Nanobody variants against a bacterial four helix bundle protein

The target, a four helix bundle protein from bacteria: MRDFRKYDVWKLSHELVLEVYKITSEFPNSEKFQLTSQMQRAAYSIPSNFCEGCGRDSDKDFNRFVQIALGSAHELEYFFILAKDLSIISTESEEKFSKAINDIKRKLYNLSKKLKK

The starting nanobody: QVQLVESGGGLVQAGGSLRLSCAASGFTSSILAMAWFRRAPGKEREFVAAIIWSGGNTFYTDSVKGRFTISRDHAKNTVSLQMNSLRPEDTAVYYCATHLANSRVYYWGQGTRVTVSA

Folding the sequences together gives this model.
Amino acid sequence: MRDFRKYDVWKLSHELVLEVYKITSEFPNSEKFQLTSQMQRAAYSIPSNFCEGCGRDSDKDFNRFVQIALGSAHELEYFFILAKDLSIISTESEEKFSKAINDIKRKLYNLSKKLKK
Amino acid sequence: QVQLVESGGGLVQAGGSLRLSCAASGFTSSILAMAWFRRAPGKEREFVAAIIWSGGNTFYTDSVKGRFTISRDHAKNTVSLQMNSLRPEDTAVYYCATHLANSRVYYWGQGTRVTVSA
């Protein structure tokens, strides 16, 4: 049994969720239902699935949830690129968030590699 | 090597319709999304439409909403853009693009020319 609070990837992804909710609250009303909803879902799915994996007994089960979290990080990265392409956020904002997301992806990927033996 | 092959461009009068297609191949990771961009003469490439590969959610730039429809065919790894009520300002080279799970950047096709005459 694993304490999710001891993982840097959990702390970083939790902080990312807070920032995603903050920036999406500023989106134009015309995009609020679809893009805001998708970005928020993808963001909170990262730490949520990681936490569920921490509650699992085996490394195999843990890794299944680590992979789901990694998939959500890939989705969130694309949604930021899309938000920039739609001119909802600046290129600077997209680059900032993508950097944070890629740090999380790297940590999840490396953890998954350790869990696969 | 990722390859995107566009087709369906051509010359059409204002008010007319065209359907673009793009087939993706050579990828080693999952497609997350496919998109269309366009570049008018002397202008930068701009976003037109995107579709999320798994969920099918669609997004459009404001100038094409209600006129263009993006769709996907999972079996053929193909994205299409139905362009209706075409206007001269839609004249551009249209590029297919894809975003894969293991990449931060789009992969691009060579483009297909759309010309809308008055």

The site is a helical surface of the target, where Leu35, Tyr78, Phe79, Ile81, Leu82 and Leu86 form a largely hydrophobic patch alongside the polar Gln34, His74 and Asp85. The nanobody meets it with all three CDR loops and with framework residues Phe37 and Phe47. Numbering is sequential along each chain and follows no antibody scheme.

All structures and binding effects here are computed, and none has been measured in a laboratory. Each mutant makes one replacement in the best nanobody so far, the incumbent, and is compared with it.

Phe59Met changes a CDR2 residue whose ring lies against the target's Gln34, Leu35, Leu82 and Leu86. The mutant scores below the starting design, which remains the incumbent. It cannot be placed reliably on the target. Methionine is hydrophobic too, but its flexible chain probably fits these leucines less well than a flat ring.

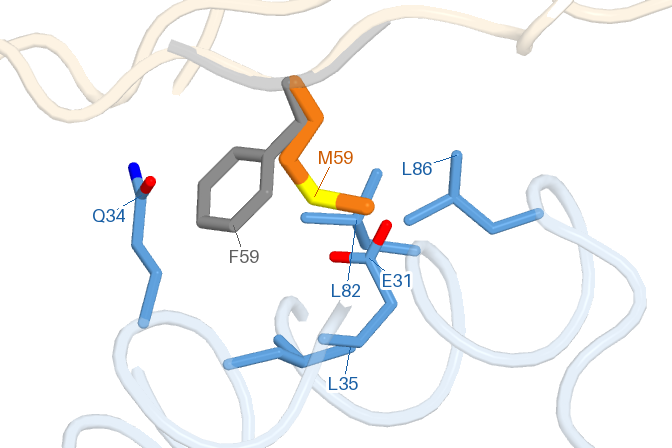
Phe59Met laid onto the starting pose, with the old side chain gray, the new one orange, and target residues Glu31, Gln34, Leu35, Leu82 and Leu86 blue. Only one of the repeated predictions is pictured each time, with dashes for its possible hydrogen bonds; the discussion ignores those that don't recur across predictions.

Val105Gly removes a CDR3 side chain that has no consistent contact with the target. This mutant is predicted to bind far more tightly and becomes the incumbent. The glycine only grazes the target's Ile81, so direct contact does not explain the gain. It may let the loop adopt a backbone shape or a close approach that valine hinders.

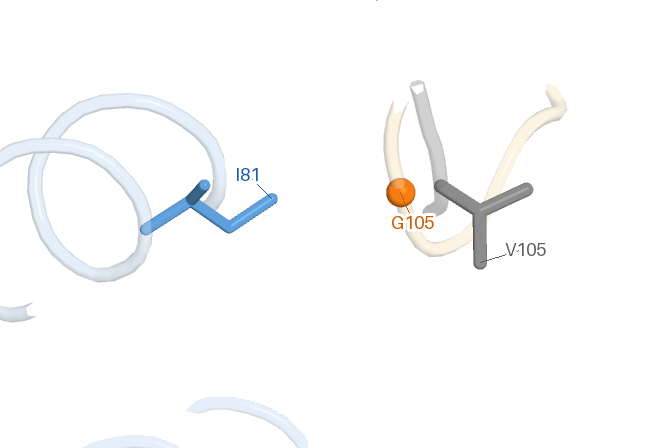
Val105Gly, shown with the target's Ile81.

Gly105Ala adds a methyl group to that glycine, which sits just within reach of the target's Ile81. The replacement is computed to be strongly unfavorable, and Gly105 stays. Alanine, like valine, makes no lasting target contact. That even a methyl costs so much suggests a need for glycine's backbone freedom or its minimal size.

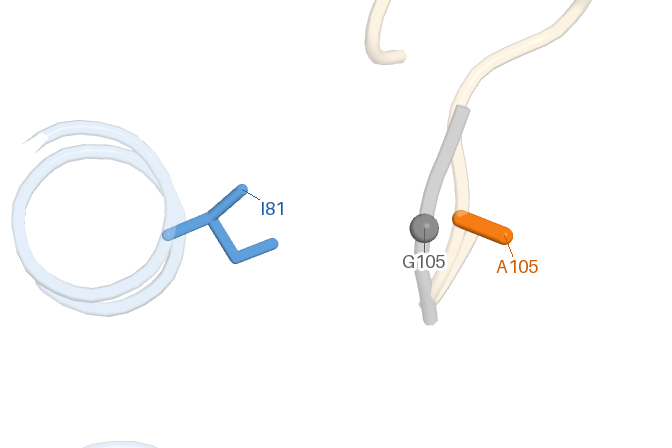
Gly105Ala, shown with the target's Ile81.

Phe59Met is next made in the Gly105 background, where the phenylalanine touches the target's Gln34, Leu35, Phe79 and Leu82. It scores far below the incumbent. No dependable binding pose emerges, so the change in CDR3 apparently does not relieve the need for the ring in CDR2.

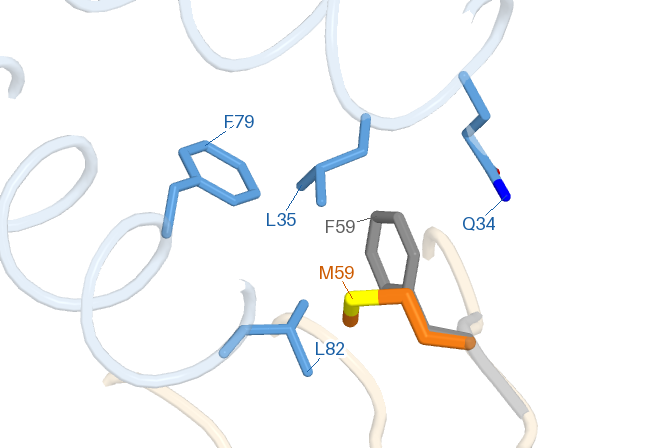
Phe59Met laid onto the incumbent's pose, with target residues Gln34, Leu35, Phe79 and Leu82.

Tyr106Val replaces a CDR3 tyrosine that hydrogen bonds to the target's Tyr78 and Asp85 and rests against Tyr78 and Ile81. It is predicted to impair binding severely, and the mutant's position on the target is uncertain. Valine is short and has no hydroxyl, so it probably gives up both the ring packing and the hydrogen bonds.

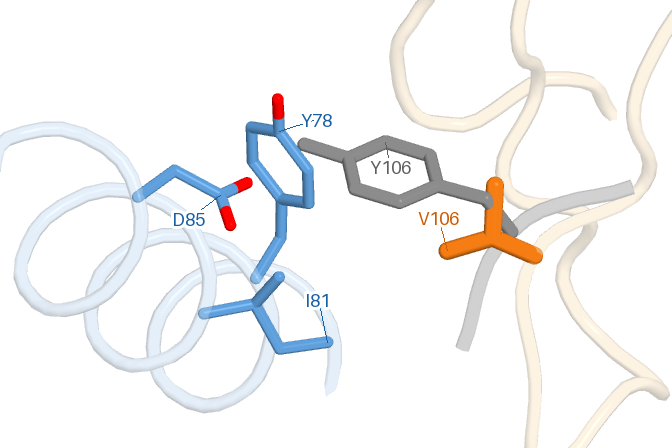
Tyr106Val laid onto the incumbent's pose, with target residues Tyr78, Ile81 and Asp85.

His99Tyr enlarges a CDR3 ring that leans on the target's Tyr78. The replacement is predicted to improve binding and joins Gly105 in the incumbent. Tyr99 touches both Tyr78 and Ile81 of the target, while the nanobody's Tyr106 loses its packing against Ile81. The larger ring likely covers this hydrophobic spot well enough to outweigh that loss.

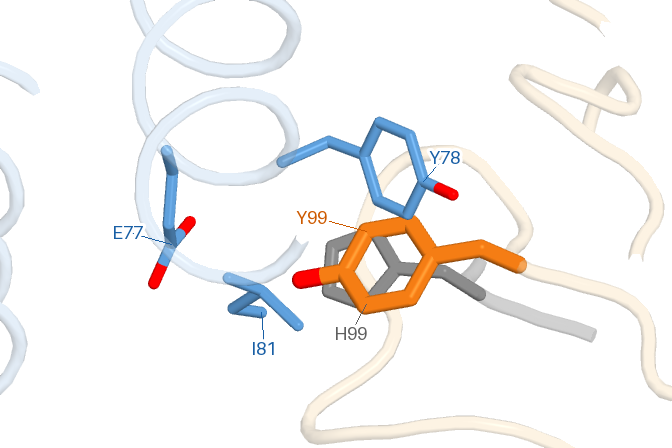
His99Tyr beside target residues Glu77, Tyr78 and Ile81.

Phe59Gly removes the side chain that sits among the target's Gln34, Leu35, Leu82 and Leu86. This mutant is predicted to bind far more weakly than the incumbent, and its pose is unresolved. Glycine presumably leaves the leucines uncovered and may also loosen the nanobody's backbone.

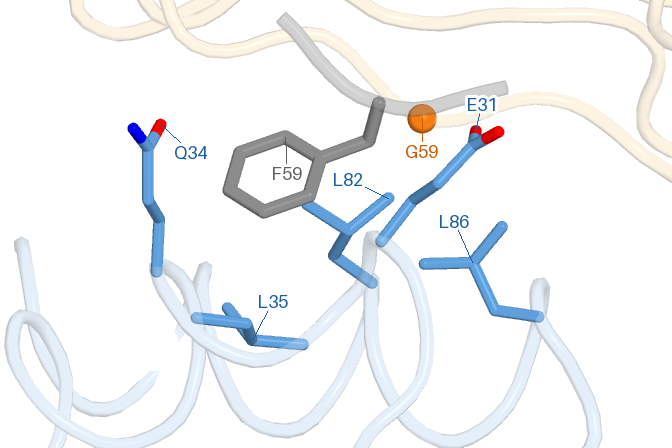
Phe59Gly with target residues Glu31, Gln34, Leu35, Leu82 and Leu86.

Asn57Ile puts a hydrophobic side chain in place of a CDR2 asparagine that hydrogen bonds to the target's Gln34 and contacts Gln38. The mutant scores about level with the incumbent, which is retained. Isoleucine keeps the Gln38 contact without the hydrogen bond. That bond may be worth little, as is common where water can satisfy the same groups.

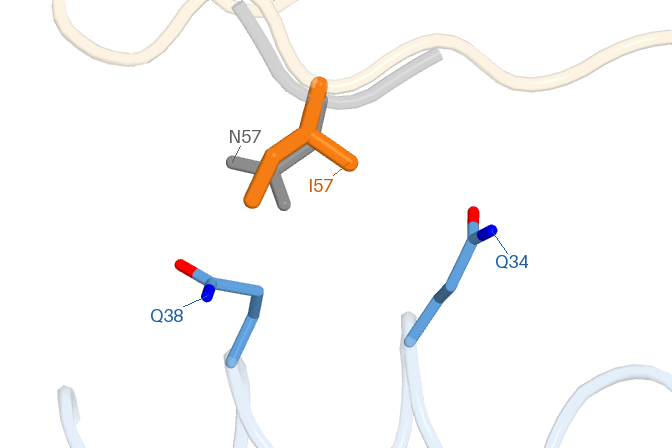
Asn57Ile beside the target's Gln34 and Gln38.

Tyr106Phe takes only the hydroxyl from a tyrosine that now lies against the target's Tyr78 and hydrogen bonds to Tyr78 and Asp85. The change is computed to be highly unfavorable, leaving no trustworthy model of the complex. Since the ring is preserved, the loss points to the hydroxyl, which probably gives the Asp85 carboxylate a needed partner at the interface.

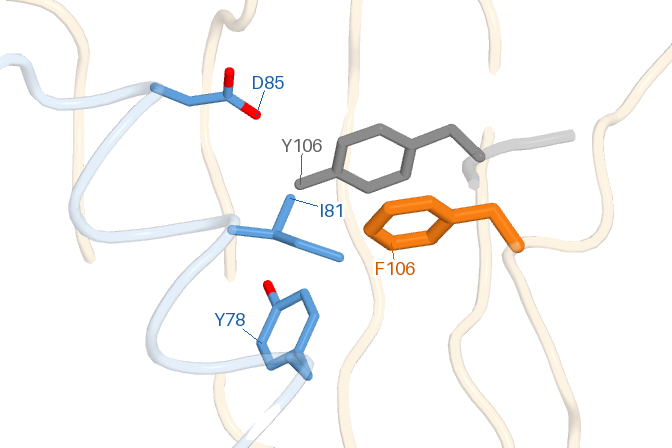
Tyr106Phe with target residues Tyr78, Ile81 and Asp85.

Asn102Ser shortens a CDR3 residue that both touches and hydrogen bonds to the target's His74. Predicted binding is essentially unchanged, and the incumbent keeps its asparagine. Serine only brushes His74, which suggests that the fuller contact adds little.

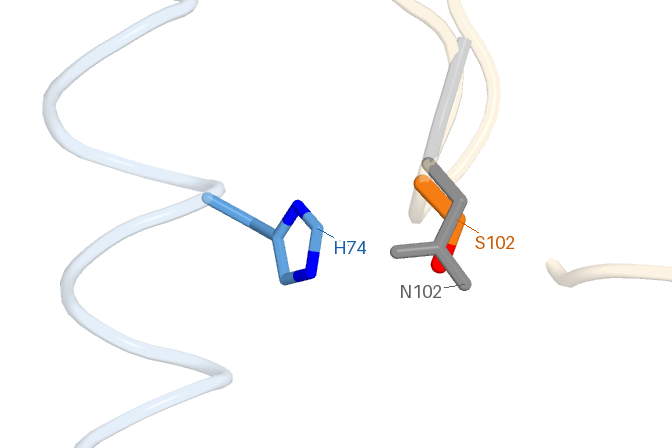
Asn102Ser in the nanobody, beside the target's His74.

Tyr99Asp exchanges the ring covering the target's Tyr78 and Ile81 for a short acidic side chain. The mutant scores far below the incumbent and has no well-defined pose. Aspartate would lose the packing and bring a charge to a hydrophobic spot, where the target's nearby Glu77 may also repel it.

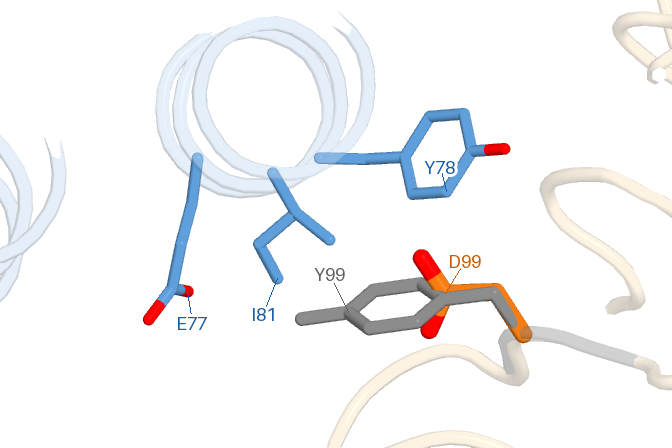
Tyr99Asp laid onto the incumbent's pose, with target residues Glu77, Tyr78 and Ile81.

Phe59Leu places a branched aliphatic side chain where the ring meets the target's Gln34, Leu35, Leu82 and Leu86. Binding is predicted to be greatly impaired, and the new contacts cannot be assigned reliably. Taken with methionine and glycine, this suggests that hydrophobicity alone is insufficient and that the patch suits phenylalanine's size and flatness.

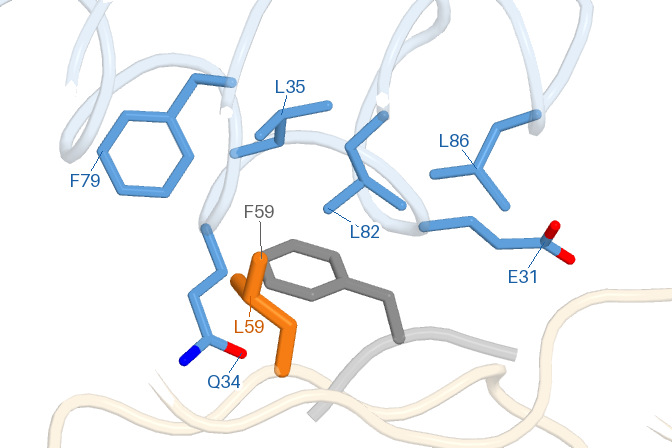
Phe59Leu with target residues Glu31, Gln34, Leu35, Phe79, Leu82 and Leu86.

Tyr99Leu substitutes a nonaromatic, hydrophobic residue for the tyrosine on the target's Tyr78 and Ile81. The mutant is predicted to bind much more weakly, with no convincing placement on the target. Leucine is uncharged, so charge cannot be the only concern at this position. Histidine and tyrosine both support a bound pose, hinting that an aromatic ring is what suits the target's Tyr78.

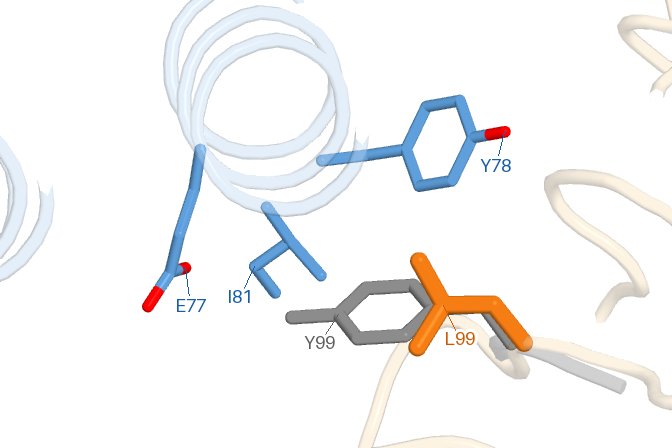
Tyr99Leu with target residues Glu77, Tyr78 and Ile81.

Thr58Tyr adds bulk to a CDR2 residue that makes a backbone hydrogen bond with the target's Gln34. It is computed to be unfavorable, and Thr58 stays. The tyrosine hardly reaches Gln34. Elsewhere, the nanobody's Leu32 and Ile52 lose their packing against the target's His74 and Tyr78, respectively, and its Asn102 loses the hydrogen bond to His74. Such scattered losses suggest that the large side chain shifts how the whole nanobody sits.

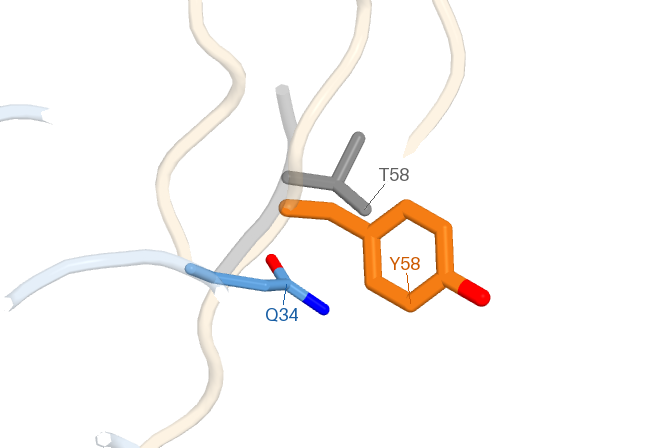
Thr58Tyr beside the target's Gln34.

Tyr106Ile swaps in isoleucine for the tyrosine that touches the target's Tyr78 and hydrogen bonds to it and to Asp85. This mutant scores far below the incumbent, and its binding mode is unclear. Like valine and phenylalanine, isoleucine has no hydroxyl, which is the simplest explanation covering all three.

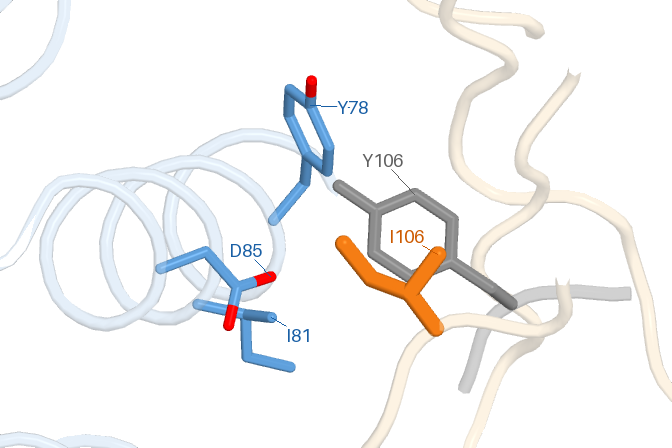
Tyr106Ile with target residues Tyr78, Ile81 and Asp85.

Asn57Ala trims the asparagine that hydrogen bonds to the target's Gln34 and lies against Gln38. The effect is computed to be roughly neutral, so Asn57 remains. Alanine makes only glancing contact with either glutamine. Together with the isoleucine result, this implies that the interface depends little on this side chain.

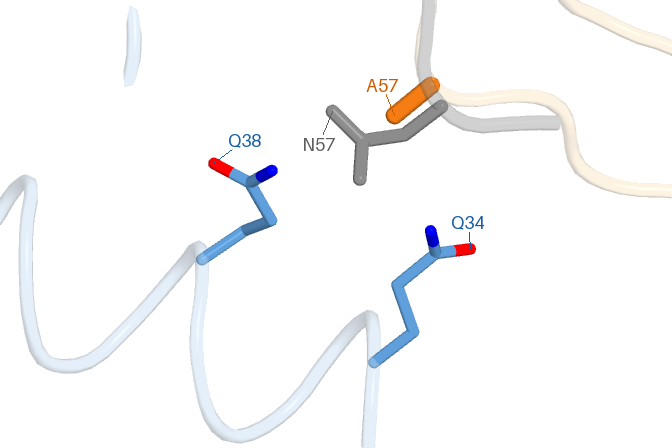
Asn57Ala beside the target's Gln34 and Gln38.

Leu32Asn replaces a CDR1 leucine resting on the target's His74 with a polar residue of similar size. The mutant is predicted to bind more weakly and is not carried forward. Asparagine only skims the target's His74 and Glu75, so it probably loses nonpolar packing against the histidine ring without gaining a hydrogen bond in return.

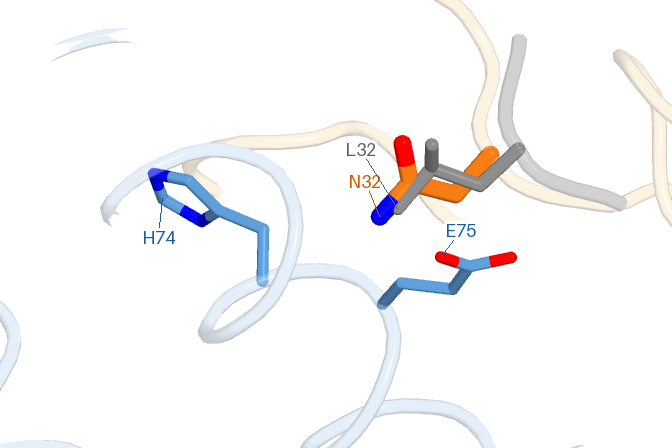
Leu32Asn beside the target's His74 and Glu75.

The best design overall is Val105Gly + His99Tyr: QVQLVESGGGLVQAGGSLRLSCAASGFTSSILAMAWFRRAPGKEREFVAAIIWSGGNTFYTDSVKGRFTISRDHAKNTVSLQMNSLRPEDTAVYYCATYLANSRGYYWGQGTRVTVSA

It scores far above the starting nanobody, and its interface is predicted with moderate confidence.

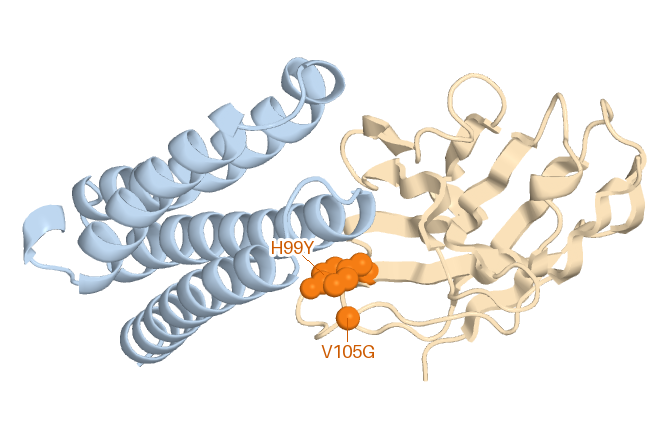
The whole final complex, with the target pale blue, the nanobody pale orange, and the Val105Gly + His99Tyr replacements as orange spheres.

Against this target, the predictions favor a binder built around three aromatic side chains. Phe59 covers the target's Leu35, Leu82 and Leu86. Tyr99 lies on the target's Tyr78 and Ile81, where it is preferred to histidine. Tyr106 appears to need its hydroxyl for hydrogen bonding at the target's Tyr78 and Asp85. Next to it, glycine is strongly favored at position 105, probably for the sake of loop shape. The nonpolar Leu32 gives support at the target's His74. Framework residues Phe37 and Phe47 also contact the site, and Lys65 forms a modelled salt bridge with the target's Glu31, but their contributions are untested.

Nanobody positions 57 and 102 tolerate the replacements tried, even though hydrogen bonds are lost. The changes the predictions disfavor are a nonaromatic residue at 59 or 99, loss of the hydroxyl at 106, even a small side chain at 105, a bulky ring at 58, and a polar residue such as asparagine at 32.